Student: The target is a response regulator receiver domain-containing protein from Hyphomicrobiales.

Target sequence: MVGGARGCKVLVVDDESLVVMLIEDMLGELGHEMTASAAHLDRALELARNHEFDLAILEINLAGKSIHPVARALKDRNIAFVFASGYDSSDILSEFEDTPIVGKPFEIERLAEAISRALSMNGRAI

Starting binder: PREFYARVRTYLALFRITFERIRKTRPDSARDRERRIRRIRILIKALRELIEYIREYRRRRRR

Tutor: All structures and effects on binding here are computed predictions, not measurements.

Student: The first mutant is p.Arg16Ile, at a binder helix 1 position with no steady target contact. Good or bad for binding?

Tutor: Neither, by prediction. Isoleucine finds no lasting partner either, so the starting binder remains the parent sequence.

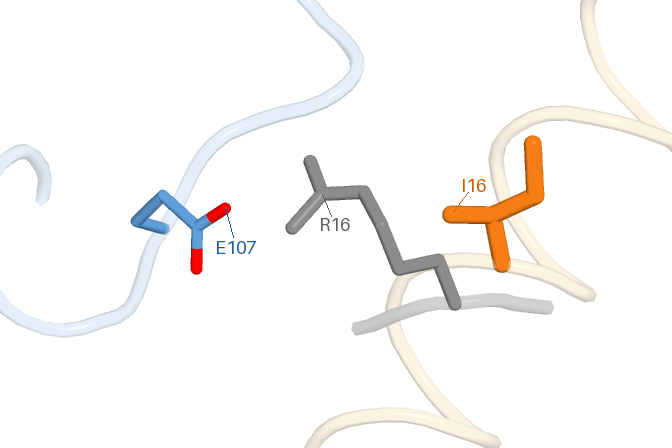
The p.Arg16Ile swap near target Glu107, with the old side chain gray, the new one orange and target residues blue. These views use one predicted model apiece and draw its polar contacts as dashes; the text counts only contacts that most of the models share.

Student: Binder Arg21, in helix 1, forms salt bridges with target Asp25 and Glu29 and leans on Met26. Binder Ile42, in helix 2, touches target Met21. Briefly: p.Arg21His with p.Ile42Met?

Tutor: The pair impairs predicted binding, and no reliable pose emerges. Histidine, shorter and mostly neutral, may replace arginine poorly, but either swap could be responsible.

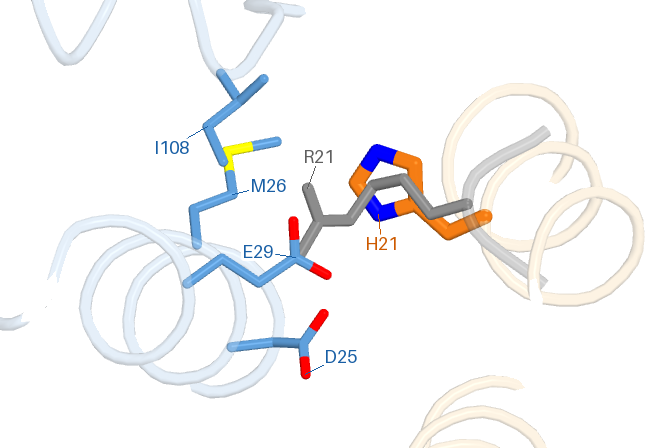
The p.Arg21His swap with target Asp25, Met26 and Glu29.

Student: Does combining p.Ala13Ser, p.Arg21Gln and p.Arg41Gln gain or lose affinity? Binder Ala13 rests on target Pro105, while Arg41 has no regular partner.

Tutor: It loses predicted affinity, leaving the pose uncertain. Perhaps glutamine gives up the salt bridges without adding much nonpolar contact, though no swap is isolated.

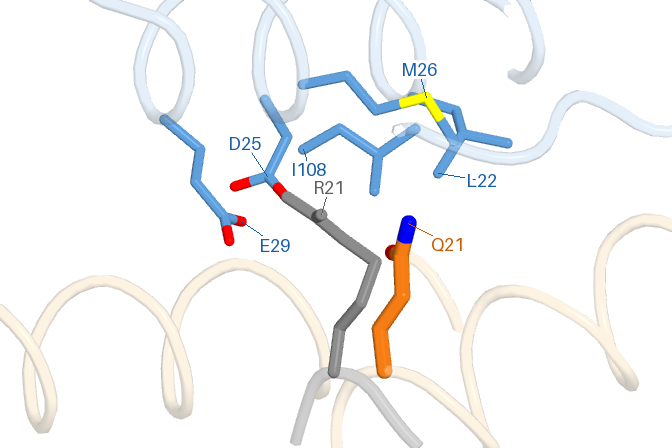
The p.Arg21Gln swap with target Asp25, Met26 and Glu29.

Student: And p.Arg21Glu alone, reversing the charge that pairs with target Asp25 and Glu29: good or bad?

Tutor: Bad, in the prediction. There is no dependable pose, but a carboxylate beside those acids would probably be repelled.

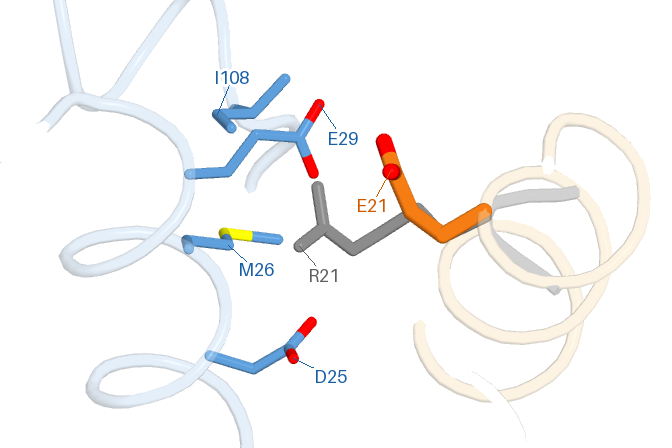
The p.Arg21Glu mutant overlaid on the parent's pose, with target Asp25, Met26 and Glu29.

Student: Binder Thr10, in helix 1, only grazes target Pro105. What does p.Thr10Ile do to binding?

Tutor: It has essentially no predicted effect. Isoleucine reaches target Tyr87, apparently too little to matter, and the parent sequence stands.

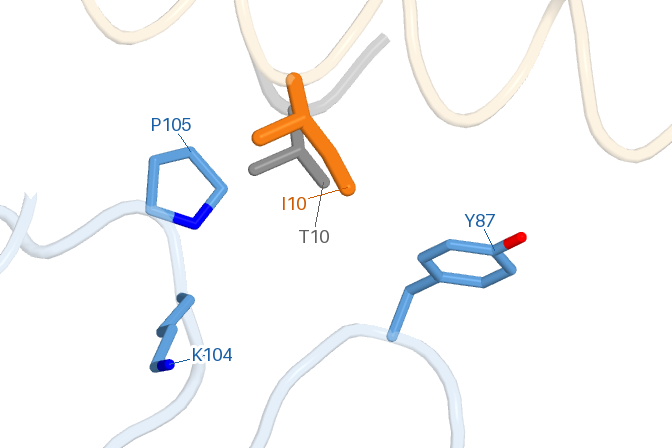
The p.Thr10Ile swap with target Tyr87, Lys104 and Pro105.

Student: Does replacing that same threonine through p.Thr10Phe gain or lose affinity?

Tutor: It gains a great deal of predicted affinity and becomes the parent sequence. Phe10 settles against target Val19 and Pro105, and binder Ala6 now meets target Tyr87. The broad ring probably covers this nonpolar patch better than threonine or isoleucine can.

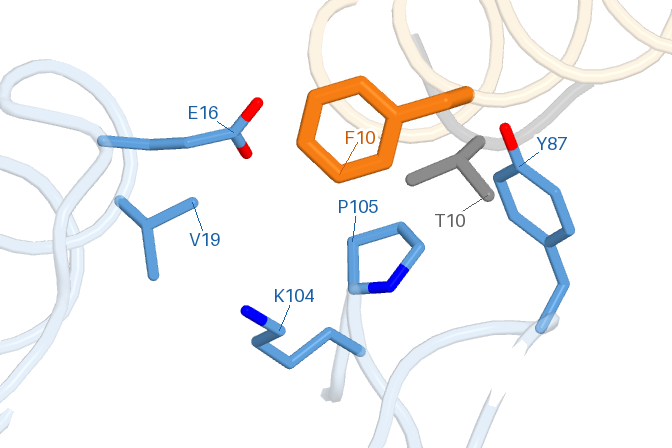
The p.Thr10Phe swap with target Val19, Tyr87 and Pro105.

Student: In this parent, Leu14 touches target Leu18, Ile17 lies on target Pro105 and Glu107, and Arg39 pairs with target Asp25 and Glu29. Are p.Leu14Phe, p.Ile17Phe and p.Arg39Tyr together good or bad?

Tutor: Very bad, as modelled, with no trustworthy pose. Lost salt bridges or crowding by the new rings could explain it, but I can't separate them.

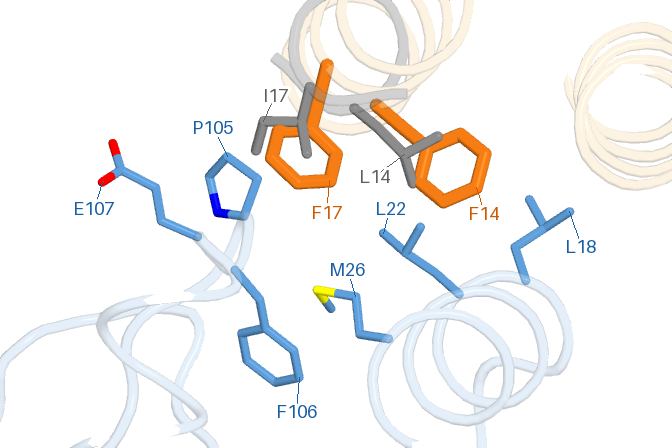
The p.Ile17Phe and p.Leu14Phe swaps with target Leu18, Leu22, Pro105 and Glu107.

Student: What about p.Ile17Tyr with p.Arg21Tyr, changing the binder's contacts with target Pro105 and Glu107 and with the Asp25 and Glu29 patch?

Tutor: They sharply impair predicted binding. Tyr17 touches target Leu22, Met26 and Glu107 and hydrogen-bonds to the Ile108 backbone, while Tyr21 meets target Glu29 and Ile108. Binder Arg35 gains a salt bridge to target Glu29, but Phe10 leaves target Pro105 and Arg16 loses the parent's bridge to target Glu107. The bulky rings may displace helix 1.

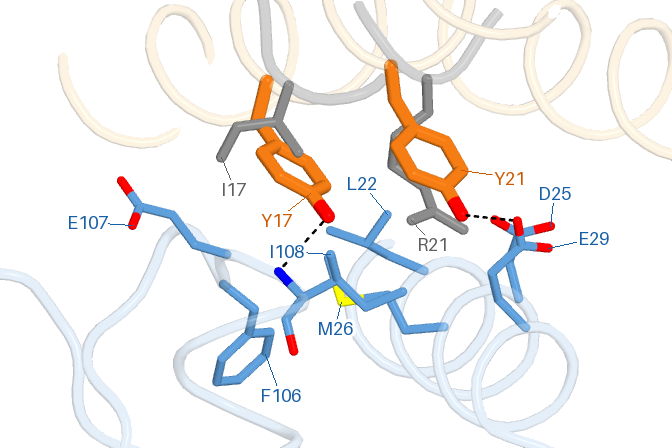
The p.Ile17Tyr and p.Arg21Tyr swaps with target Leu22, Met26, Glu29 and Ile108.

Student: Binder Tyr11 and Leu14 both touch target Leu18, and Ile17 covers target Pro105. Do p.Tyr11Ala, p.Leu14Met and p.Ile17Lys gain or lose affinity?

Tutor: They lose much predicted affinity, and the binder has no convincing placement. Thinner packing around target Leu18 is one possible cause among these changes.

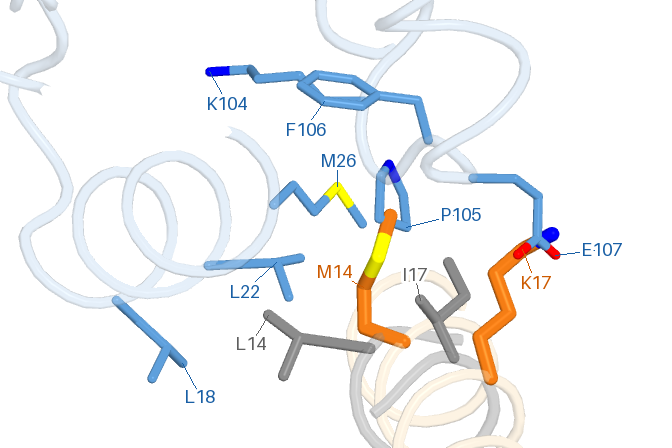
The p.Ile17Lys and p.Leu14Met swaps, overlaid on the parent's pose, with target Leu18, Pro105 and Glu107.

Student: Binder Arg7 pairs with target Glu16, and Thr18, next to Ile17, brushes target Leu22. Good or bad: p.Arg7Met, p.Ile17Leu and p.Thr18Pro?

Tutor: Very bad for computed binding, with the pose unresolved. Proline lacks the backbone NH a helix needs and may kink helix 1, though removing Arg7's charge could also contribute.

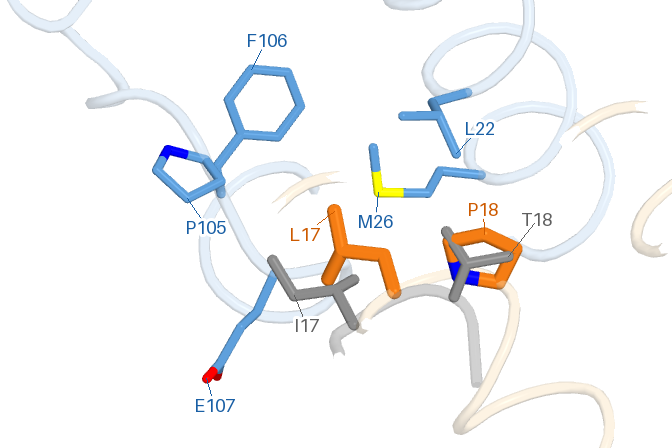
The p.Ile17Leu and p.Thr18Pro swaps with target Leu22, Pro105 and Glu107.

Student: Briefly: p.Ile17Arg with p.Arg21Lys, where the old residues meet target Pro105 and Glu107, and Asp25, Met26 and Glu29, respectively?

Tutor: Predicted binding is strongly impaired. Both new residues pair with target Glu29, and Arg17 touches target Met26. Neither reaches target Pro105 or Asp25, and binder Arg16 lets go of target Glu107. Matching charges alone seems insufficient.

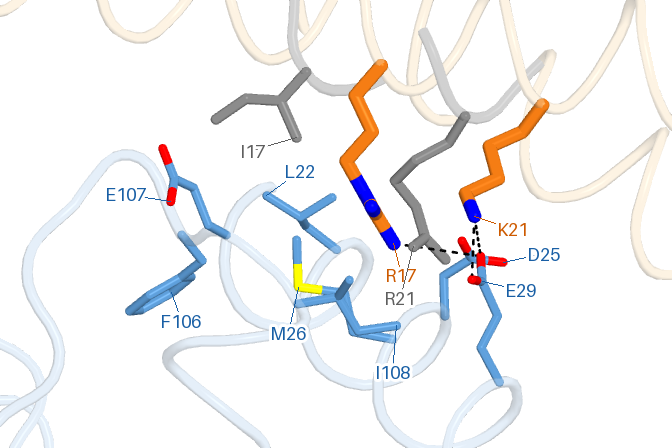
The p.Ile17Arg and p.Arg21Lys swaps with target Asp25, Met26, Glu29 and Glu107.

Student: Do p.Arg16Leu and p.Ile17Asp gain or lose affinity? Both old residues contact target Glu107, and Ile17 also touches Pro105.

Tutor: Neither gain nor loss is predicted, so the parent sequence stays. Leu16 has no steady partner and Asp17 only skims target Met26. The contacts don't explain this tolerance, but it cautions against blaming position 17 alone for earlier losses.

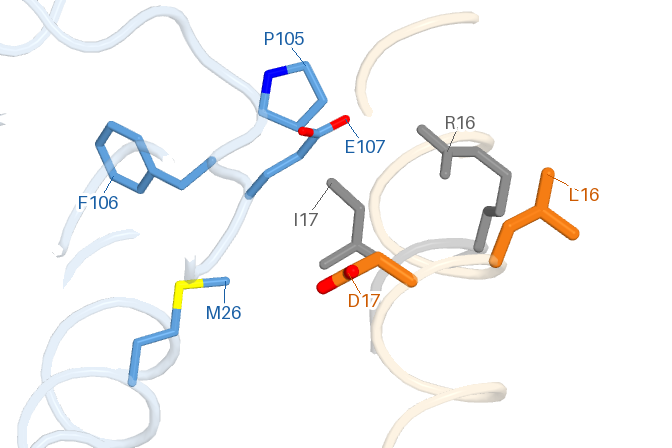
The p.Ile17Asp and p.Arg16Leu swaps with target Met26, Pro105 and Glu107.

Student: Binder Ala13 sits on target Pro105, and Arg38, in helix 2, pairs with target Asp25. Are p.Ala13Phe and p.Arg38Tyr good or bad?

Tutor: Bad, according to the prediction. Phe13 touches target Pro105 and Phe106, while Tyr38 lies on target Met21 and Asp25 and hydrogen-bonds to Glu24. These may not repay the losses: Arg38's salt bridge, Arg16's bridge to target Glu107 and Ala6's contact with target Tyr87.

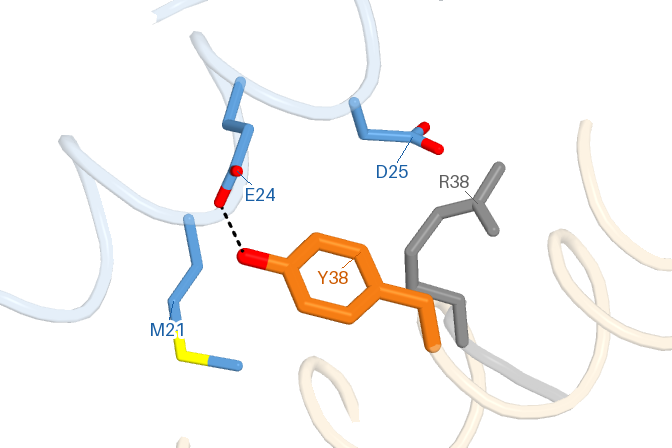
The p.Arg38Tyr swap with target Met21, Glu24 and Asp25.

Student: Binder Ala6 touches target Tyr87, Leu14 touches target Leu18, and Arg21 still spans target Asp25, Met26 and Glu29. How do p.Ala6Leu, p.Leu14Phe and p.Arg21Leu affect binding?

Tutor: They improve predicted binding, and all three enter the parent sequence. Leu6 keeps target Tyr87, Phe14 spans target Leu18 and Leu22, and Leu21 rests on target Met26. Binder Arg7 and Phe10 also reach target Tyr87, and Lys24 pairs with target Glu109. Binder Tyr11 leaves target Leu18, and Lys45 loses its hydrogen bond to target Ser17. Better nonpolar packing plausibly outweighs Arg21's lost salt bridges, though no single swap can take the credit.

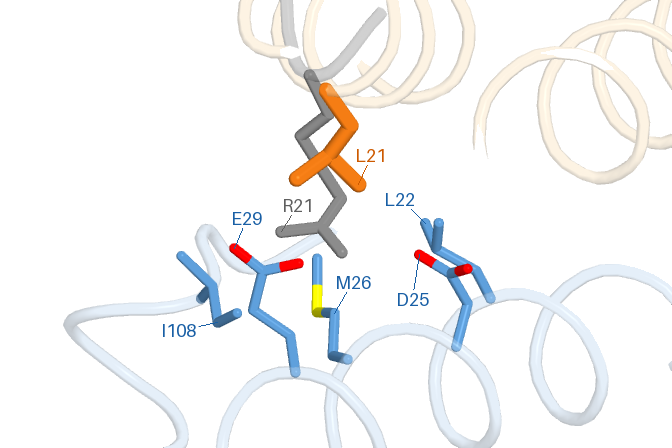
The p.Arg21Leu swap with target Leu22, Asp25, Met26 and Glu29.

Student: Binder Ile17 now contacts target Pro105, Phe106 and Glu107, and Glu49, in helix 2, lies against target Leu18. Do p.Ile17Phe and p.Glu49Asp gain or lose affinity?

Tutor: They lose predicted affinity. Phe17 adds target Leu22, but the shorter Asp49 hardly reaches target Leu18. Despite other new contacts, binder Leu6 and Arg7 leave target Tyr87, and Phe10 trades target Lys104 for Glu16. The ring may shift helix 1, or the shortening may be costly.

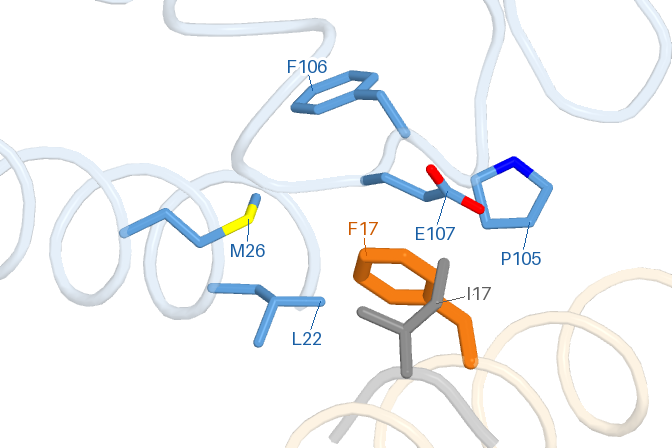
The p.Ile17Phe swap with target Leu22, Pro105, Phe106 and Glu107.

Student: Binder Tyr5 has no stable target contact, while Lys45, in helix 2, touches target Leu18 and Met21. Good or bad: p.Tyr5Arg with p.Lys45Leu?

Tutor: Good, by prediction, and both are kept. Arg5 has no steady partner either, and Leu45 touches only target Met21. Leucine may suit that nonpolar surface better than lysine, but an indirect effect of Arg5 remains possible.

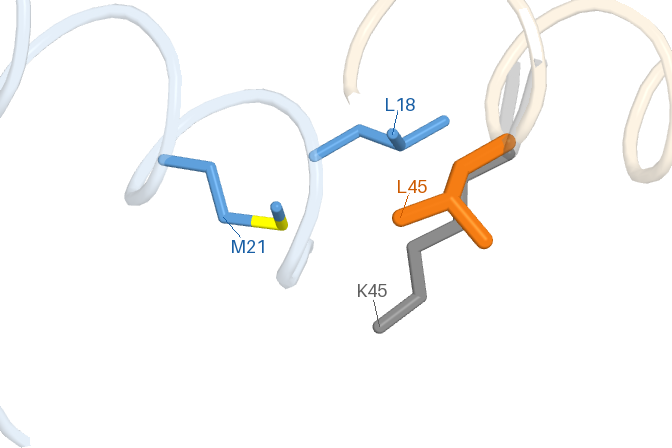
The p.Lys45Leu swap with target Leu18 and Met21.

Student: Which design is best overall?

Tutor: That last mutant, combining p.Tyr5Arg, p.Ala6Leu, p.Thr10Phe, p.Leu14Phe, p.Arg21Leu and p.Lys45Leu. It has a confidently modelled interface and is predicted to bind far better than the start.

Final sequence: PREFRLRVRFYLAFFRITFELIRKTRPDSARDRERRIRRIRILILALRELIEYIREYRRRRRR

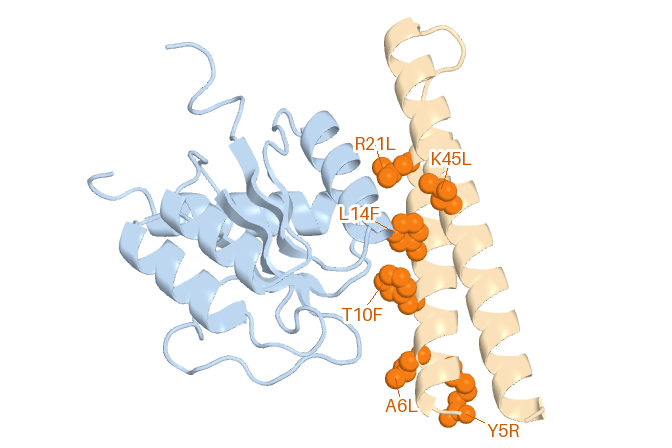
The whole final complex, with the target pale blue, the binder pale orange and side chains differing from the start as orange spheres.

Student: What does this target want from a binder?

Tutor: The predictions favor a nonpolar core with positive charges around it. The clearest preference is phenylalanine at binder position 10, by target Pro105. With support only from combined swaps, they also favor Leu6 on target Tyr87, Phe14 on target Leu18 and Leu22, and Leu21 and Leu45 on target Met26 and Met21, respectively.

Binder Ala13 and Ile17 cover target Pro105, while Ile42, Ala46 and Glu49 line target Met21 and Leu18. At the rim, binder Arg7 pairs with target Glu16, Lys24 with target Glu109, and Arg38 and Arg39 with the acidic patch of target Asp25 and Glu29. Arg16's bridge to target Glu107 appears dispensable.

The predictions argue against an acid at binder position 21 and, less directly, against proline within helix 1, large side chains at 17, or removing the arginines at 7, 38 and 39. Extra contacts do not guarantee better predicted binding when existing ones are displaced.